# Fitting a minibinder to an archaeal P-II protein

The target is an archaeal nitrogen regulatory protein P-II, from a family of signalling proteins that help control nitrogen metabolism.

Target sequence: MKRIEAIIPTERLIAVNEALKKVGVGGVTVIDSKGRGAGKREAIAGARGTMYYVPEFHARTTLITVVDDSKVDDVINAIVGAASTGSPGDGKIFITNVEDIVDIGSKKRGQGAL

The binder is a helical miniprotein of 74 residues.

Starting sequence: RTALEVFRESFRRFVEEAMKMEDREEAYLLLRTFVNSYRSAYGFTAEEAREVLEEVRRLLPGNKELDRLIEELQ

This is the structural model for those sequences.
């Protein structure tokens, strides 16, 4: 089992979510987050124009899903295809091995808890 | 460009994408997620966010999910 954590620009969220549905990913956790990338630094005035600053963090959304090993490539391709613009700020996907899962409701363990 | 202008430009395009979705409740939830994400990142007040949402509503009328979001904005 693999945990897939995708940090994407929030404006790509609909496209990524729709692509994940097409590859059969049903269980997705969405976390509001902030990110700093290596991309261009653009100075932004505050909402009312009263304070000028270069934002240290930008709006990002983190999607987390746990999938069977056999689905990992399809999930990665779906996320990349939906989120990529070819720029440095497009985000990252982190893939970690999941040792075990416990479903809190059913108390099942392992793959039966997916 | 101001943070508010960045928000407005990105939100308008996001609403256009949401209008194409089949599941209207999911569309509402994703619009809400977008607004919350940008408010958290840039520190917009409810009034500032409402001004943007109302401007986008005028450009893209008839979106019930956007109407609902404007009514709930706090």

The site on the target includes a helical face (T10, E11, L13, I14, N17, E18, K21), loop residues V30 to K34 and R36, and helical G37 and R41. It also takes in the loop from F57 to A59 and strand residues R60 and T61.

Every structure and binding outcome here comes from prediction, and none has been measured. Each design is compared with the baseline, the best design up to that point. Below, target residues are marked as such, and all others belong to the binder.

## Around the target's helical face

Q: What happens with E17R in helix 1 and T33I in helix 2?

A: The pair is predicted to strengthen binding. R17 gives up the glutamate's salt bridge to target R12 but still lies against target I14. I33 keeps the threonine's contact with target L13 and adds target V30, a sensible match of nonpolar side chains.

Elsewhere, S37 trades a hydrogen bond to target D32 for one to the backbone of target R60, and A3 and L4 lose their contacts with target A45 and A47. Neither edit can be credited alone, and both enter the baseline.

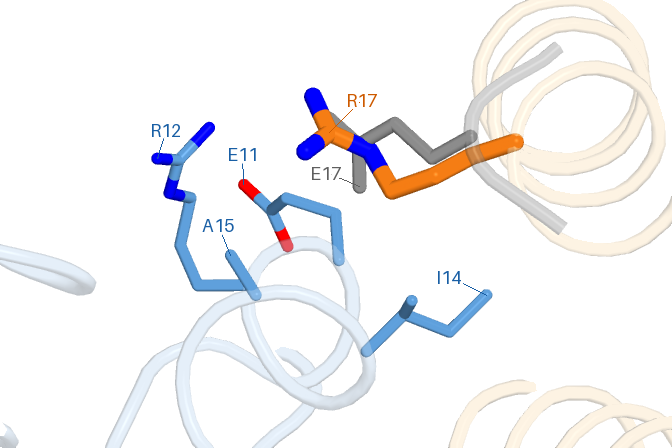
E17R near target E11, R12, I14 and A15, with the old side chain gray, the new one orange and target residues blue. Each close-up shows one of several predicted models, with close polar atoms joined by dashes; the text follows the consensus of the predictions, so the two can differ.

Q: How does the design fare with Y38F in helix 2 and F44L in the loop after it?

A: The edits are predicted to be harmless, with no clear gain. F38 still rests on target T10 and A59, though without the hydroxyl it loses the hydrogen bond to target E11. That bond therefore seems dispensable. Position 44 has no steady contact with either side chain. The baseline stays.

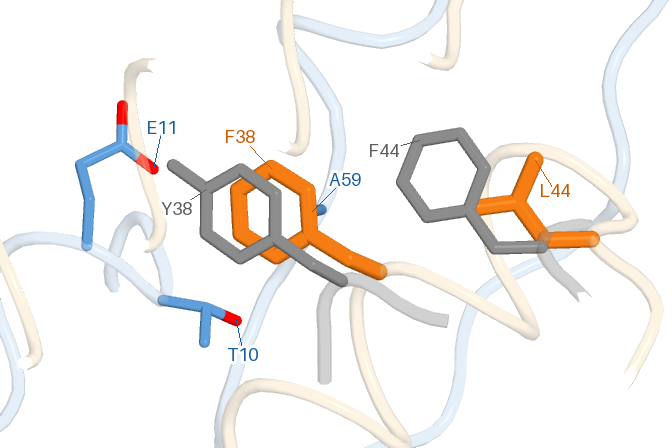
Y38F and F44L, with target T10, E11 and A59.

Q: What comes of V6Y and F14M in helix 1, together with Y38W?

A: The design ranks far lower, and no reliable complex emerges. V6 has no steady contact in the baseline, whereas F14 covers target E11, L13 and I14. Flexible methionine may replace that flat ring poorly, or tryptophan may be too large for the place Y38 fills by target T10 and A59. The causes cannot be separated.

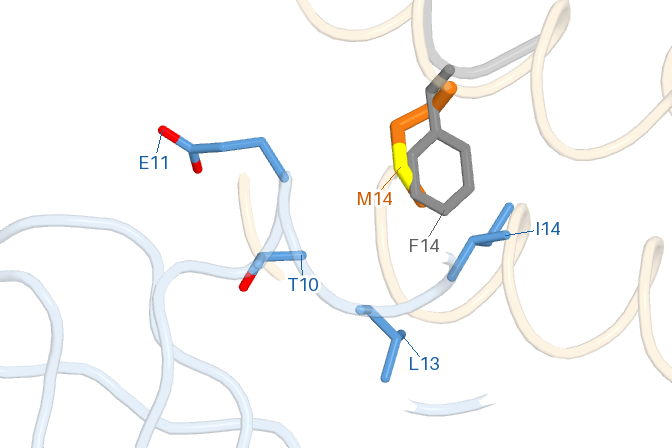
F14M beside target T10, E11, L13 and I14.

Q: What about R1V at the N-terminus, with F34I and Y42F in helix 2?

A: This is a large predicted loss, with the binder's placement left uncertain. In the baseline, R1 only brushes target E42 and I44, Y42 meets target V54, and F34 sits on target T10 and E11. Replacing the central F34 ring with a smaller, branched side chain is a plausible cause, but it is not isolated.

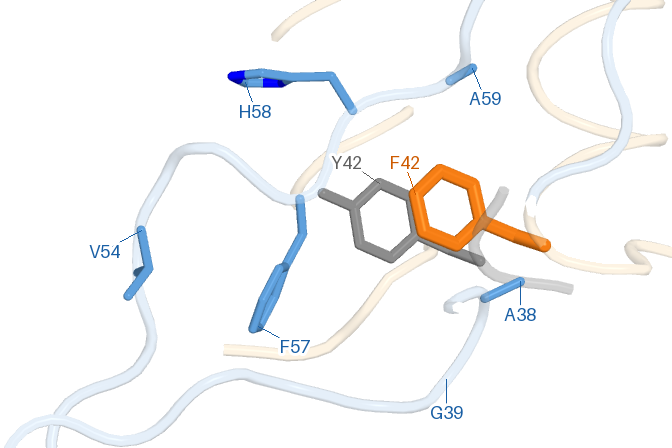
Y42F among target V54, F57, H58 and A59.

Q: What does A18V in helix 1 do by itself?

A: It is predicted to weaken binding greatly. Valine, like alanine, only grazes target I14, yet M21 and L30 both lose their packing on that residue. The two added methyl groups probably disturb the fit of these neighbors while contributing little of their own.

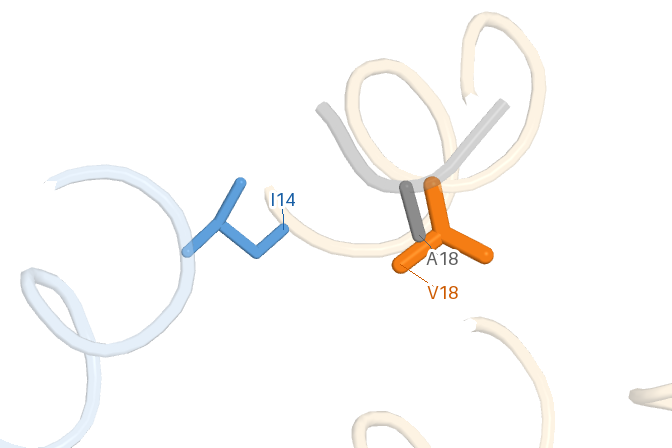
A18V next to target I14.

## Along binder helix 2 and its neighbors

Q: How does I33H compare with the baseline?

A: It ranks about level. Histidine keeps the contacts with target L13 and V30, reaches target D32 and T61, and forms a hydrogen bond to the latter. Those additions may be offset by the cost of taking a polar ring out of water. The baseline keeps I33.

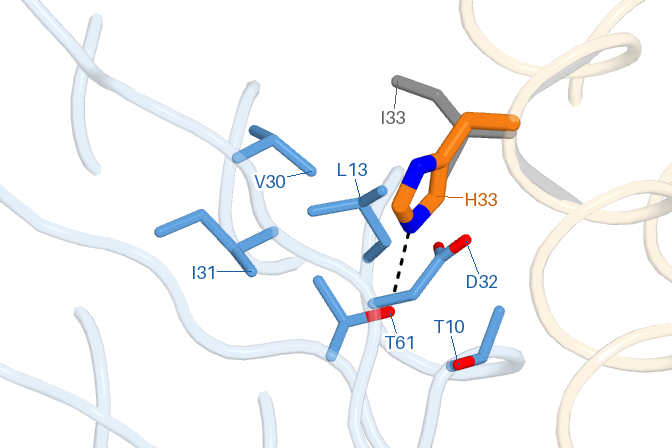
I33H with target L13, V30, D32 and T61.

Q: What follows from combining A18V with E26Q and S37A in helix 2?

A: The combination is predicted to be very harmful, and it yields no trustworthy pose. Glutamine lacks the charge for E26's salt bridge to target K21, though it would ease repulsion from target E18. Alanine cannot make S37's hydrogen bonds to target T10 and the backbone of target R60. Since A18V alone brings a large predicted loss, this says little about the other two edits.

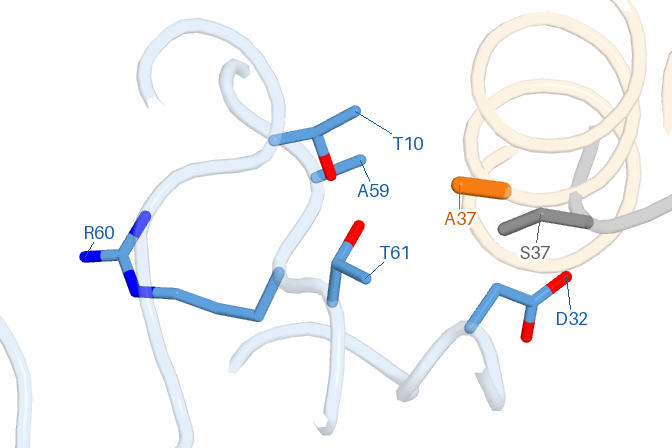
S37A near target T10, D32, R60 and T61.

Q: And three leucines, V6L, R17L and S37L?

A: The design ranks much lower. L6 finds target H58, and L17 keeps the contact with target I14. L37 presses against target T10, D32 and T61 but loses both of serine's hydrogen bonds. The binder shifts, and I33 comes away from target L13. A bulky nonpolar group in serine's polar niche could explain this, although the other edits may contribute.

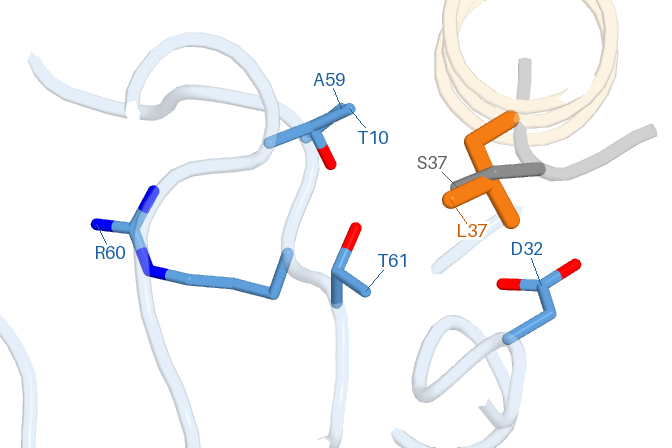
S37L near target T10, D32, R60 and T61.

Q: What is the effect of R17E, L30F and Y38F together?

A: The result is a predicted gain. E17, the starting residue restored, still touches target I14. In helix 2, F30 covers target L13 and I14 as leucine does and extends to target N17. F38 packs against target E11 in place of the hydrogen bond, keeping target T10 and A59.

The broader ring at 30 is an appealing explanation, since Y38F made no clear difference alongside F44L, but no design tests it alone. All three edits are carried forward.

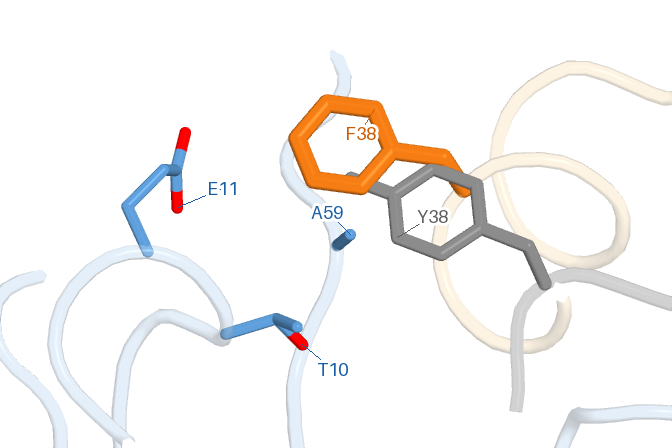
Y38F against target T10, E11 and A59.

## Helix 1 and the loop after helix 2

Q: How do F14V, E17S and F44N fare?

A: They are predicted to weaken binding sharply, and the model cannot place the binder with confidence. Valine offers much less surface than F14 to target E11, L13 and I14, and serine shortens the side chain touching target I14. F44 only skims target R41. Lost coverage of the target's helix is a reasonable suspect, though unproven.

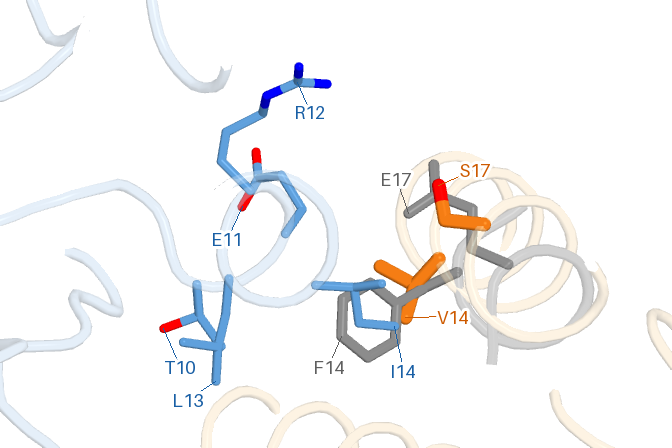
F14V and E17S, with target E11, R12, L13 and I14.

Q: What happens when A18L is paired with G43W?

A: A large predicted loss follows, without a dependable pose. Leucine adds bulk beside target I14, where even valine seems too big. G43 makes a backbone hydrogen bond to target R41, and tryptophan may not allow the loop shape that glycine does. Either edit could be responsible.

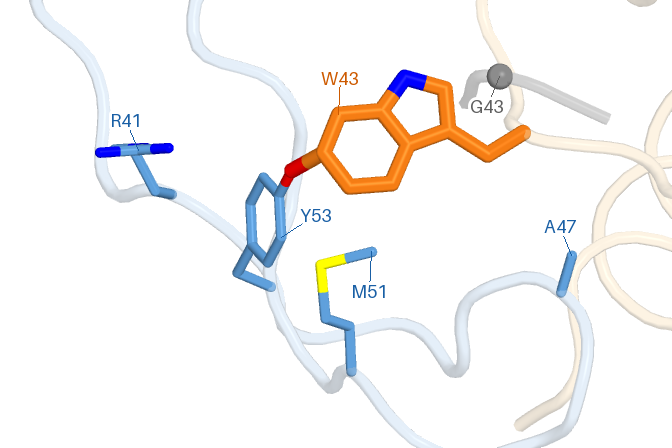
G43W near target R41, A47, M51 and Y53.

Q: What about G43W with E26N and F30Q?

A: This design also ranks far lower and has no convincing docked arrangement. E26 bonds to target N17 and K21, and the shorter, uncharged asparagine cannot keep the salt bridge to the lysine. Glutamine puts a polar amide where F30 covers target L13 and I14. With the glycine replaced too, no single cause can be assigned.

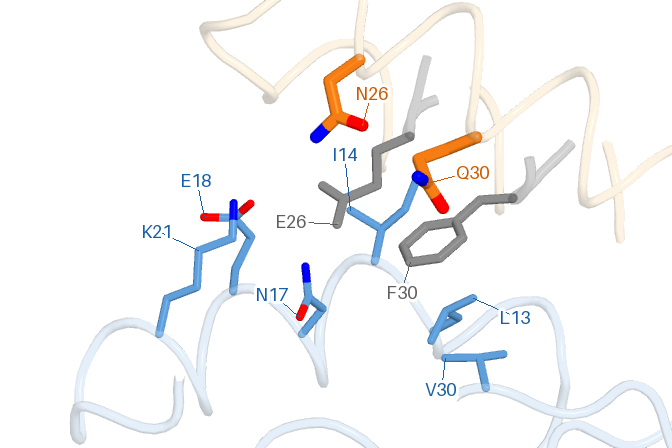
F30Q and E26N facing target L13, I14, N17, E18 and K21.

Q: What does F14I do alone?

A: It is predicted to be very harmful. Isoleucine keeps target E11 but loses the ring's contacts with target L13 and I14. F38 also leaves target T10 and E11, and S37 loses its bond to the backbone of target R60. S40 gains a hydrogen bond to target K34, which does not compensate. Being hydrophobic is apparently not enough at 14, where the ring's reach seems to seat the wider interface.

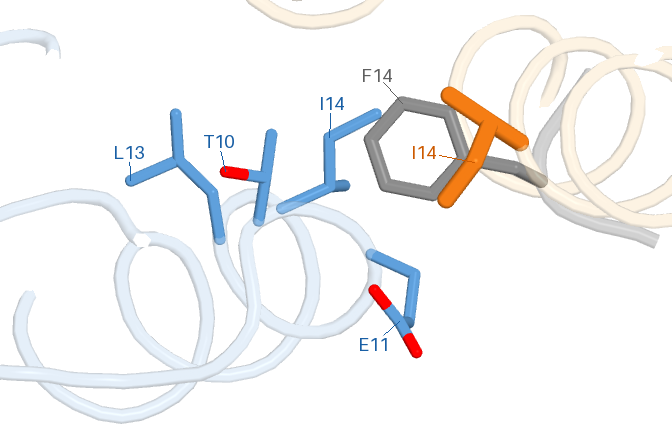
F14I with target T10, E11, L13 and I14.

## The C-terminal half of helix 2

Q: What is the effect of S40N?

A: Predicted binding is essentially unchanged. Asparagine lies against target K34 just as serine does, and its amide finds no new hydrogen bond. S40 stays in the baseline.

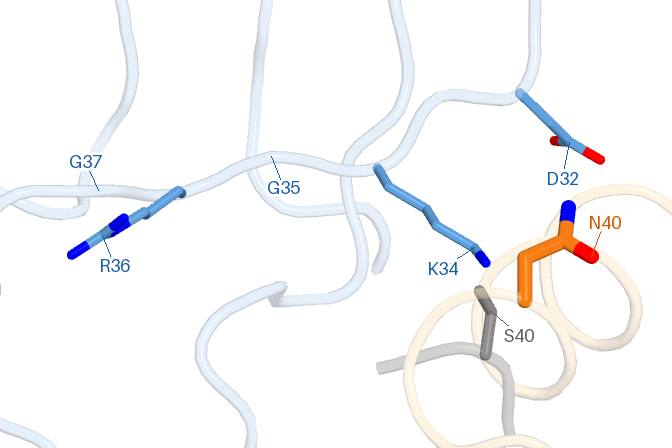
S40N beside target K34, G35, R36 and G37.

Q: How do F34L and Y42F compare with the baseline?

A: The design ranks lower. L34 still touches target T10 and E11, while F42 exchanges a backbone hydrogen bond to target R41 for packing on target P55. E17 gains a salt bridge to target R12 and S40 a hydrogen bond to target K34, but F38 loses target T10 and E11. The ring at 34 may help position F38, although Y42F could also be responsible.

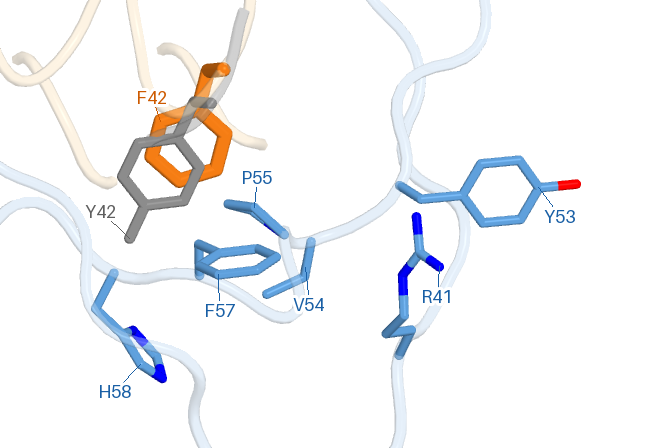
Y42F near target R41, V54, P55 and H58.

Q: What does S40E do?

A: It is predicted to be helpful. Glutamate leaves target K34 to pack against target G37 and form a hydrogen bond with its backbone. N36 gains a backbone hydrogen bond to target S33, while E17 loses its packing on target I14.

Glutamate is longer than serine or asparagine, and its carboxylate is a strong acceptor, which probably lets it engage a backbone they miss. No salt bridge is seen, despite the nearby lysine. S40E joins the baseline.

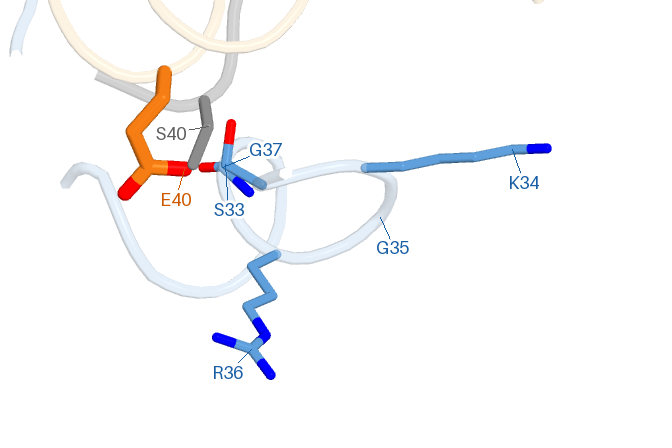
S40E with target K34, G35, R36 and G37.

## Around target D32 and I14

Q: What comes of I33S with N36E?

A: The pair is predicted to weaken binding severely, leaving the pose unresolved. Serine would give up much of I33's packing on target L13, V30 and D32. N36 forms a hydrogen bond to target D32 and rests on target S33 and K34, so glutamate would bring like charges together. Both explanations are plausible.

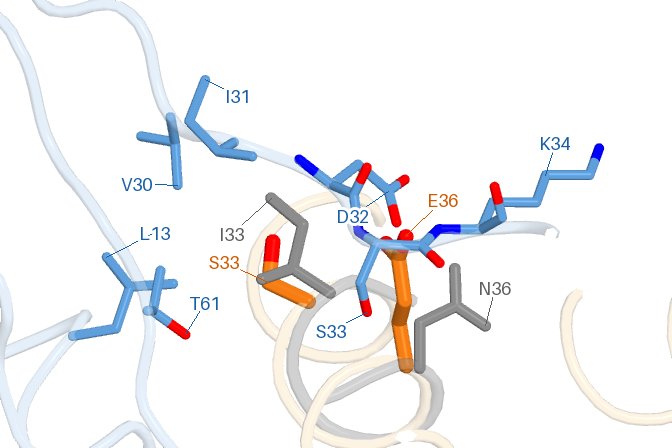
I33S and N36E, laid onto the earlier design's pose, with target L13, V30, D32, S33 and K34.

Q: What happens with E17F alone?

A: It ranks far lower. E17 makes only glancing contact with target E11 and I14, whereas phenylalanine packs on target I14. However, the binder shifts: R32 loses its salt bridge to target D32, and N36 loses its hydrogen bonds to target D32 and S33. The ring seems to win a local contact at the expense of polar bonds across the site.

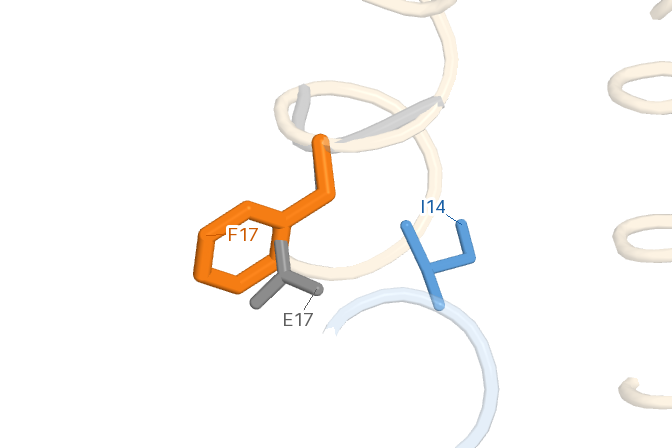
E17F beside target I14, with the old binder laid onto the new pose.

Q: How does the design respond to N36D and G43D?

A: This is a large predicted loss, with no reliable placement on the target. Aspartate is about the size of N36, but its side chain lacks the amide donor and would repel target D32. G43D may separately strain the loop that bonds to target R41. The two effects cannot be told apart.

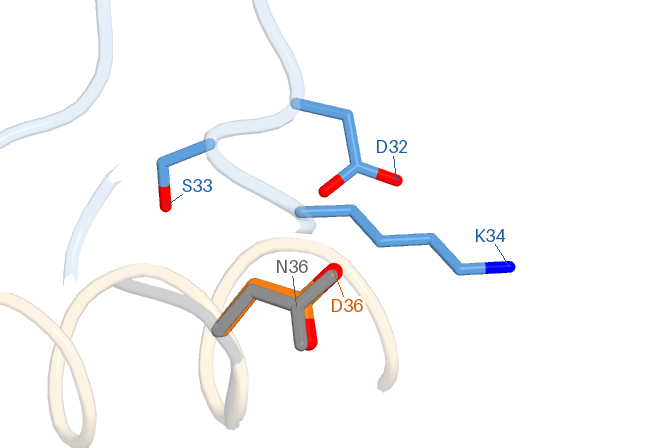
N36D, laid onto the earlier design's pose, with target D32, S33 and K34.

## The overall best design

The best design is the baseline reached with S40E. It carries L30F, T33I, Y38F and S40E, with position 17 back at glutamate. It ranks far higher than the start, and its interface is predicted with confidence.

Final sequence: RTALEVFRESFRRFVEEAMKMEDREEAYLFLRIFVNSFREAYGFTAEEAREVLEEVRRLLPGNKELDRLIEELQ

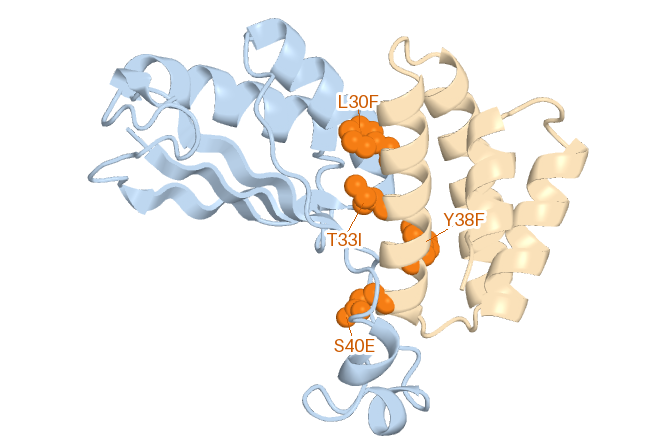
The whole final complex, with the target pale blue, the binder pale orange and side chains that differ from the start as orange spheres.

## What this target wants from a binder

The predictions favor broad nonpolar coverage of the target's helical face. F14, F30 and M21 gather around target I14, and F34 and F38 cover target T10 and E11. The evidence for a ring is strongest at 14, while 38 seems not to need a hydroxyl. Position 33 takes isoleucine or histidine against target L13 and V30.

Around that core, the modelled interface uses well-placed polar groups. E26 meets target N17 and K21, R32 and N36 hold target D32, and the small S37 bonds to target T10. Glutamate at 40, reaching the backbone of target G37, is the one gain traced to a single edit. A41 rests on target A59, and the G43 backbone bonds to target R41.

The predictions argue most directly against isoleucine at 14, valine in place of alanine at 18, and phenylalanine at 17. Combined edits also suggest avoiding acids at 36, losing the ring at 34, and replacing E26, S37 or G43. A new contact is no guarantee of a predicted gain, especially when it disturbs those already in place.